Biochemist: What are we starting from?

Structural biologist: The target is a Pedobacter protein containing an RNA polymerase alpha subunit C-terminal domain: MQEKRQGNEGFLDRAIDQLPVSDHFKNKSVELGFSTIRNITDLGWGKVMKLNGFCYSWFNELVKLLKNQGLLELLETK

The binder is a nanobody, numbered sequentially rather than by an antibody scheme: QVQLQESGGGLVQPGGSLRLSCAASGSVSRIFGMGWYRQAPGKQREPVAISYSNGNTFYAEPVKGRFTISRDNAQNKVYLQMNSLKPEDTAVYYCWLTRFTGEPDSWGQGTQVTVSS

Backbone model:
Amino acid sequence: MQEKRQGNEGFLDRAIDQLPVSDHFKNKSVELGFSTIRNITDLGWGKVMKLNGFCYSWFNELVKLLKNQGLLELLETK
Amino acid sequence: QVQLQESGGGLVQPGGSLRLSCAASGSVSRIFGMGWYRQAPGKQREPVAISYSNGNTFYAEPVKGRFTISRDNAQNKVYLQMNSLKPEDTAVYYCWLTRFTGEPDSWGQGTQVTVSS
Repeated sequence: MQEKRQGNEGFLDRAIDQLPVSDHFKNKSVELGFSTIRNITDLGWGKVMKLNGFCYSWFNELVKLLKNQGLLELLETK
Repeated sequence: QVQLQESGGGLVQPGGSLRLSCAASGSVSRIFGMGWYRQAPGKQREPVAISYSNGNTFYAEPVKGRFTISRDNAQNKVYLQMNSLKPEDTAVYYCWLTRFTGEPDSWGQGTQVTVSS
């Protein structure tokens, strides 16, 4: 039954340090200047991949997180 | 639904080369990324190389400079050229694909690569 987008507004706007993600993801997100997942998805994957300090271990975790929530398409928008 | 079929694995001596191929069929629009993961005995499955549809490419550190991913968009195929193979590259290699849709990732059944004297 359930849509994969269940709870996505809370998820997108929750502080990253309160999400069930690795310490690496939390620390790198702060380093890159992000407080919420929405901050990241608003940039889109083109700009995200060009950030100073970008690393693929962080990005791969982001992709897995978004895919598990059914929200990977949010990275497609610029 | 996307189906993935790998080929090209096998047994090779250290320093040798192999080329893996993967063909995607089914609903192949809006691909986010396509590439390869591997799983060695007793280890977690890990990404090896990913070709992203925006032109960017990921390589895991242990394979940089030795492996090259390439893509044939007309045939929806991805290839992994593996050069200078080492015993630590021994693993089952899985083709992987995900789309921008909400559908789950697609995985091949895996192909064994064994690097041994």

All structures and binding effects here come from prediction, not laboratory measurement. The binder's F32 in CDR1, Y52 in CDR2 and F100 in CDR3 lie against a largely hydrophobic helical face around target W45. CDR3 also hydrogen-bonds to target K67, and binder R30 pairs with target E76.

Biochemist: Consider S53L in CDR2, where serine rests against target W45. Does it raise, lower or preserve binding?

Structural biologist: It lowers predicted binding. Leucine still meets W45, and binder F100 gains target L75, but binder F32 loses target L72. The extra bulk may shift the neighbouring loops.

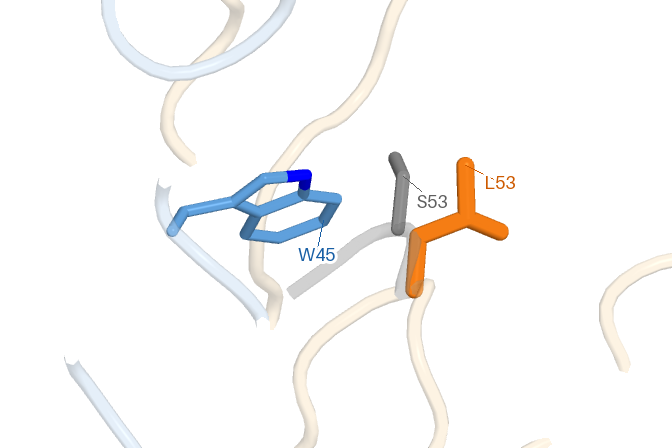
S53L beside target W45, with the old side chain gray, the new one orange and the target blue. In every panel, a dashed line is a polar contact in that particular model; the description keeps to bonds found in a majority of the models.

Biochemist: Binder Y52 contacts target W45, M49, Y56 and F59. Is Y52N neutral?

Structural biologist: No, it is predicted to be highly detrimental. The variant has no reliable placement, probably because a small polar amide cannot cover the hydrophobic surface the ring did.

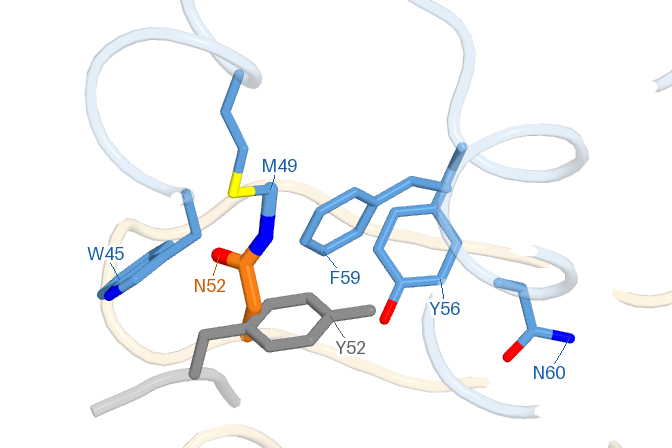
Y52N with target W45, M49, Y56, F59 and N60.

Biochemist: Would F32E hurt? That phenylalanine sits against target W45, F59, V63 and L72.

Structural biologist: Yes, it's predicted to hurt badly, and the binding mode becomes uncertain. Burying a carboxylate among those nonpolar side chains would likely be costly.

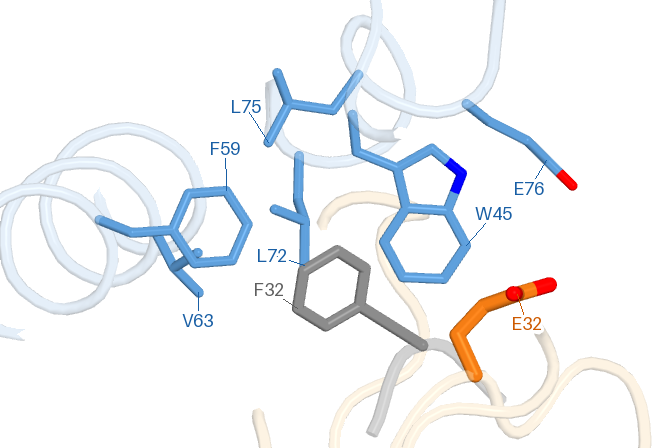
F32E laid onto the parent's pose, with target W45, F59, V63 and L72.

Biochemist: Suppose R30I replaced the CDR1 arginine that forms a salt bridge with target E76. Would this be a poorer binder?

Structural biologist: Yes, a poorer one in the prediction. Isoleucine makes no lasting contact. Binder Y37, P47 and I50 now reach target Y56, but apparently cannot make up for the lost charge pair.

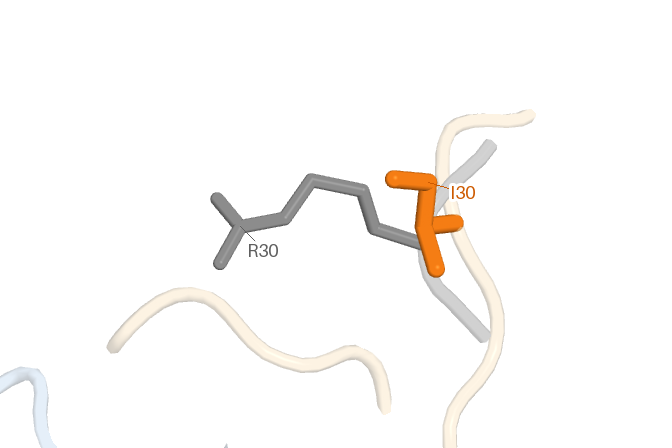
R30I with the old binder laid onto the new pose and no target residue close enough to draw.

Biochemist: Judge G102Y, at a CDR3 glycine that only grazes target K67. Does binding drop?

Structural biologist: Yes, predicted binding drops steeply, with no trustworthy pose. The loop may be unable to accommodate so large a ring there.

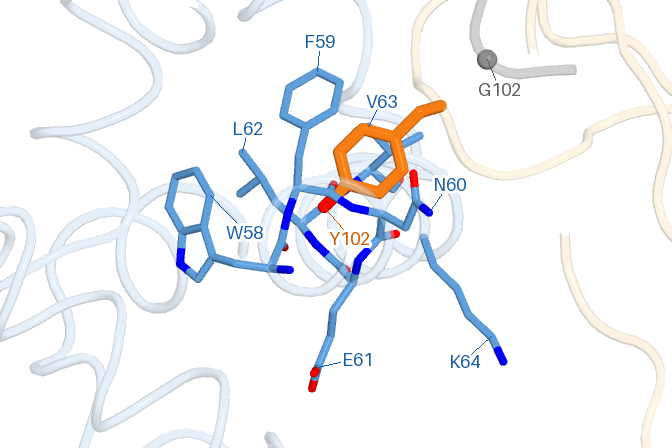
G102Y laid onto the parent's pose, with target residues W58 through K64.

Biochemist: Binder F58, in CDR2, leans on target Y56. Is F58Y worse than the parent?

Structural biologist: No, it is predicted to be better, and becomes the parent. The ring keeps its contact with Y56. The hydroxyl may suit a partly exposed site, but no new contact explains the gain.

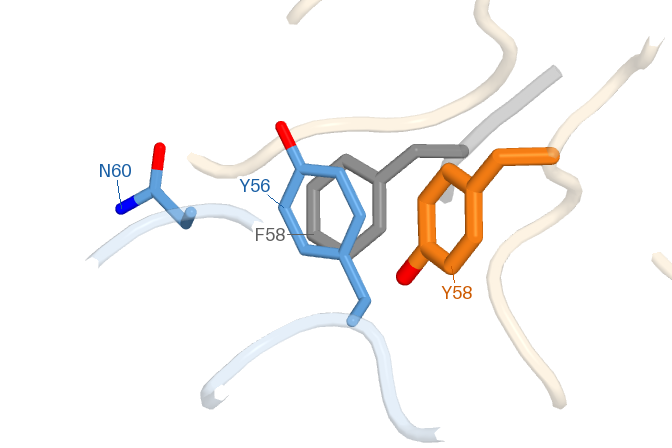
F58Y with target Y56 and N60.

Biochemist: Consider S53E/N56D in CDR2. In this parent, S53 just brushes target W45, and N56 rests on target M49. Which way does binding go?

Structural biologist: Down, by the prediction. E53 lies against W45, D56 only skims target M49 and Y56, and binder F32 loses target L72 and L75. Acidic groups may suit this nonpolar patch poorly, though neither edit can be blamed individually.

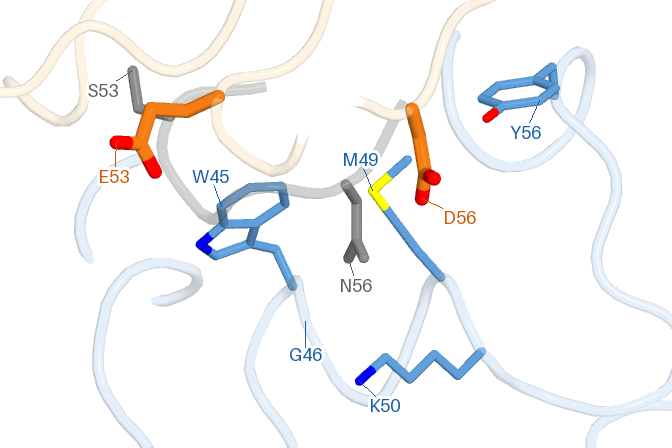
S53E/N56D with target W45, G46, M49, K50 and Y56.

Biochemist: Binder F32 currently touches target W45, F59, V63, L72 and L75. Is F32I a neutral change?

Structural biologist: No, it is computed to be detrimental. Isoleucine keeps only W45 and L72, while binder F100 loses target L72 and E73. Hydrophobicity alone seems insufficient without the ring's reach.

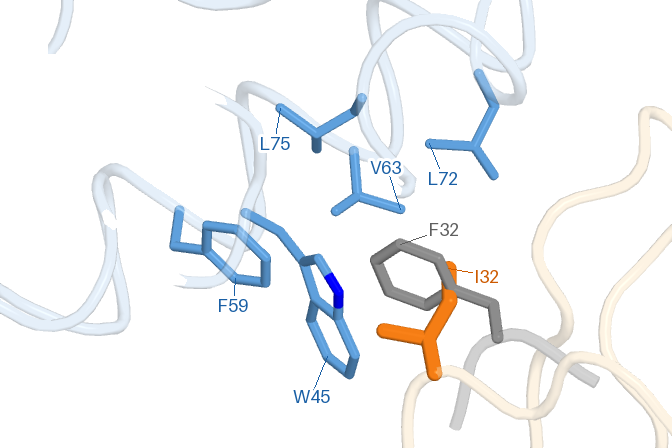
F32I with target W45, F59, V63, L72 and L75.

Biochemist: Would E103D hurt? That CDR3 glutamate has a backbone hydrogen bond with target K67.

Structural biologist: No, it is predicted to help, and it carries forward. Aspartate retains the bond and the charge, while binder F32 loses target L75. The contacts don't account for the improvement.

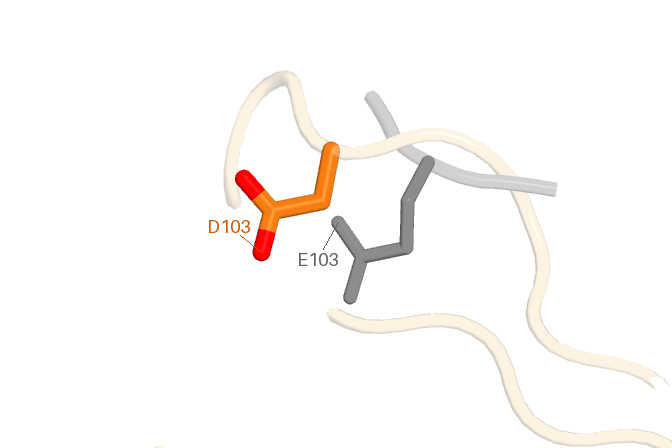
E103D, with no target residue close enough to draw.

Biochemist: Suppose N54V were present in CDR2, where asparagine lies against target W45. Would binding be poorer?

Structural biologist: Yes, it is expected to be poorer. Valine still contacts W45, and binder S53 joins it, so the contacts offer no explanation. Perhaps a beta-branched residue fits this turn less comfortably.

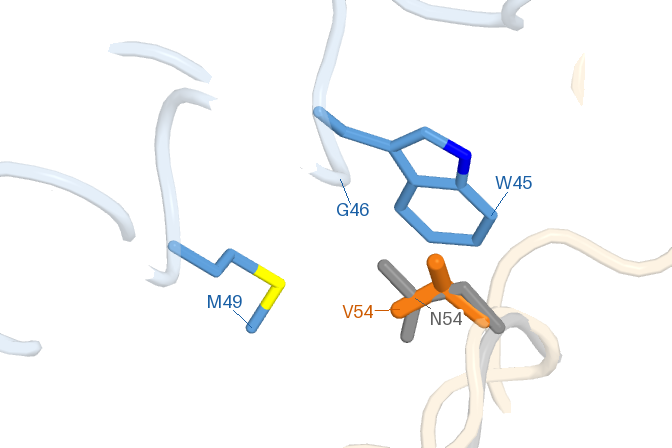
N54V with target W45, G46 and M49.

Biochemist: Alongside its packing contacts, binder Y52 now hydrogen-bonds to target N60. Judge Y52R: does binding drop?

Structural biologist: Yes, sharply in the prediction, and the pose is left in doubt. Arginine is long, but presumably brings charge where a nonpolar ring fits best.

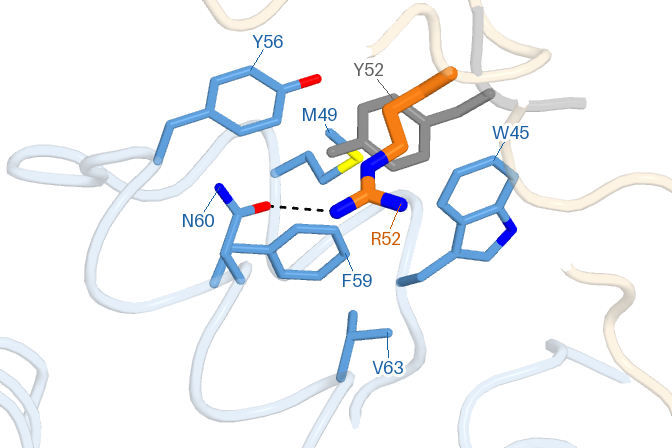
Y52R with target W45, M49, Y56, F59, N60 and V63.

Biochemist: Is Y52S, at that same tyrosine, worse than the parent?

Structural biologist: Yes, it is predicted to be far worse, with no dependable pose. Serine offers a hydroxyl but no ring, probably leaving the surface around target W45 and F59 uncovered.

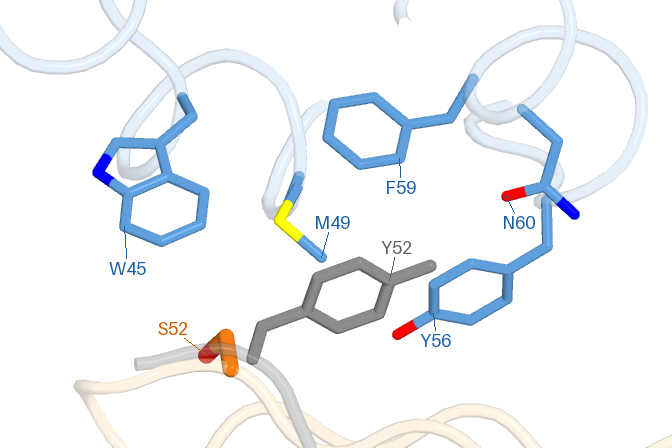
Y52S laid onto the parent's pose, with target W45, M49, Y56, F59 and N60.

Biochemist: Consider F32W, replacing the ring against target W45, F59, V63 and L72. Does binding rise, fall or hold?

Structural biologist: Predicted binding falls a long way, and the placement is unreliable. Tryptophan may be too large. Together with the glutamate and isoleucine results, this suggests a pocket shaped for phenylalanine.

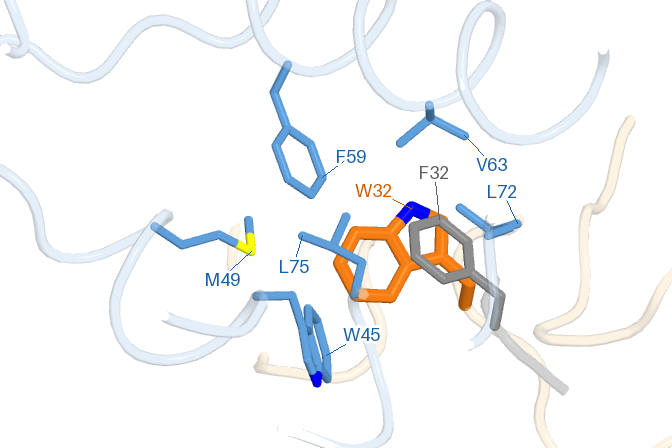
F32W with target W45, M49, F59, V63, L72 and L75.

Biochemist: Binder G102 has no persistent target contact in this parent. Is G102P neutral?

Structural biologist: No, it is predicted to be beneficial, giving a new parent. Proline settles against target G70, and binder F100 gains a backbone-to-backbone hydrogen bond with target E73. A compact, rigid residue may steady the loop without tyrosine's bulk.

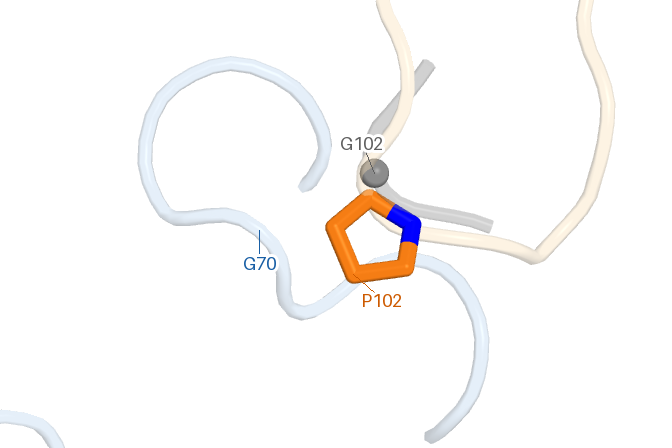
G102P with target G70.

Biochemist: Would Y52F/Y58I hurt? Binder Y52 covers target W45, M49, Y56 and F59, while binder Y58 touches target Y56.

Structural biologist: No, the prediction says it helps, and both edits are kept. F52 holds W45, M49 and F59, and I58 contacts target F54 and Y56. Binder Y37 hydrogen-bonds to that Y56, with binder P47 and I50 packing around it, though the new backbone bond to target E73 disappears. Enclosing Y56 may help, but the credit cannot be divided between the edits.

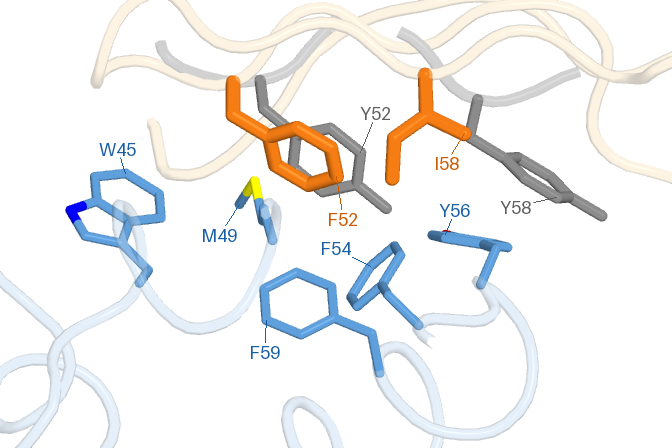
Y52F/Y58I with target W45, M49, F54, Y56 and F59.

Biochemist: Suppose I58V shortened the side chain touching target F54 and Y56. Would the binder become poorer?

Structural biologist: No, it is predicted to be about as good, and the parent stays. Valine keeps Y56 but loses F54, and a salt bridge between binder D105 and target K64 also goes. Neither lost contact appears essential.

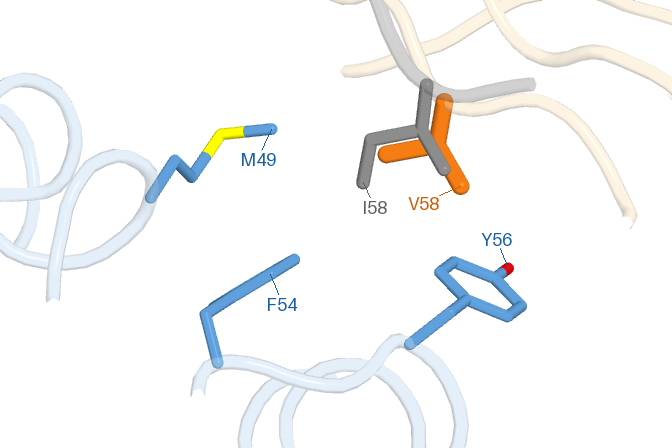
I58V with target M49, F54 and Y56.

Biochemist: Which design comes out best overall?

Structural biologist: The one carrying Y52F/F58I/G102P/E103D relative to the start. It has a confidently modelled interface and is predicted to bind far better: QVQLQESGGGLVQPGGSLRLSCAASGSVSRIFGMGWYRQAPGKQREPVAISFSNGNTIYAEPVKGRFTISRDNAQNKVYLQMNSLKPEDTAVYYCWLTRFTPDPDSWGQGTQVTVSS

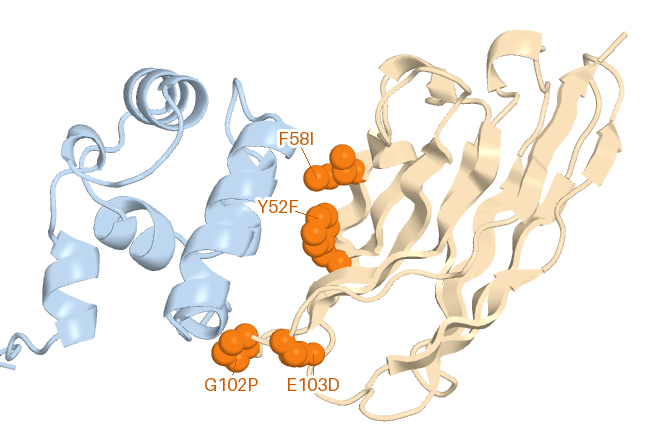
The final complex, with the target pale blue, the binder pale orange and the side chains that differ from the start as orange spheres.

Biochemist: So what does this target want from a binder?

Structural biologist: The predictions favor aromatic rings around target W45 and F59: phenylalanine at binder position 32, and phenylalanine or tyrosine at 52. Binder F100 completes that cluster, though it was never varied. Beside target Y56, position 58 accepts several side chains with nonpolar bulk, with isoleucine and valine comparable alongside F52.

At the rim, they favor binder R30 pairing with target E76, proline at 102, and aspartate at 103 within the CDR3 stretch that hydrogen-bonds to target K67.

On the binder, they argue against losing the ring at 52, putting a charge or a different size at 32, and placing tyrosine at 102. Leucine at 53, valine at 54 and paired acids at 53 and 56 are also disfavored, so the original serine and asparagines are the safer choices there.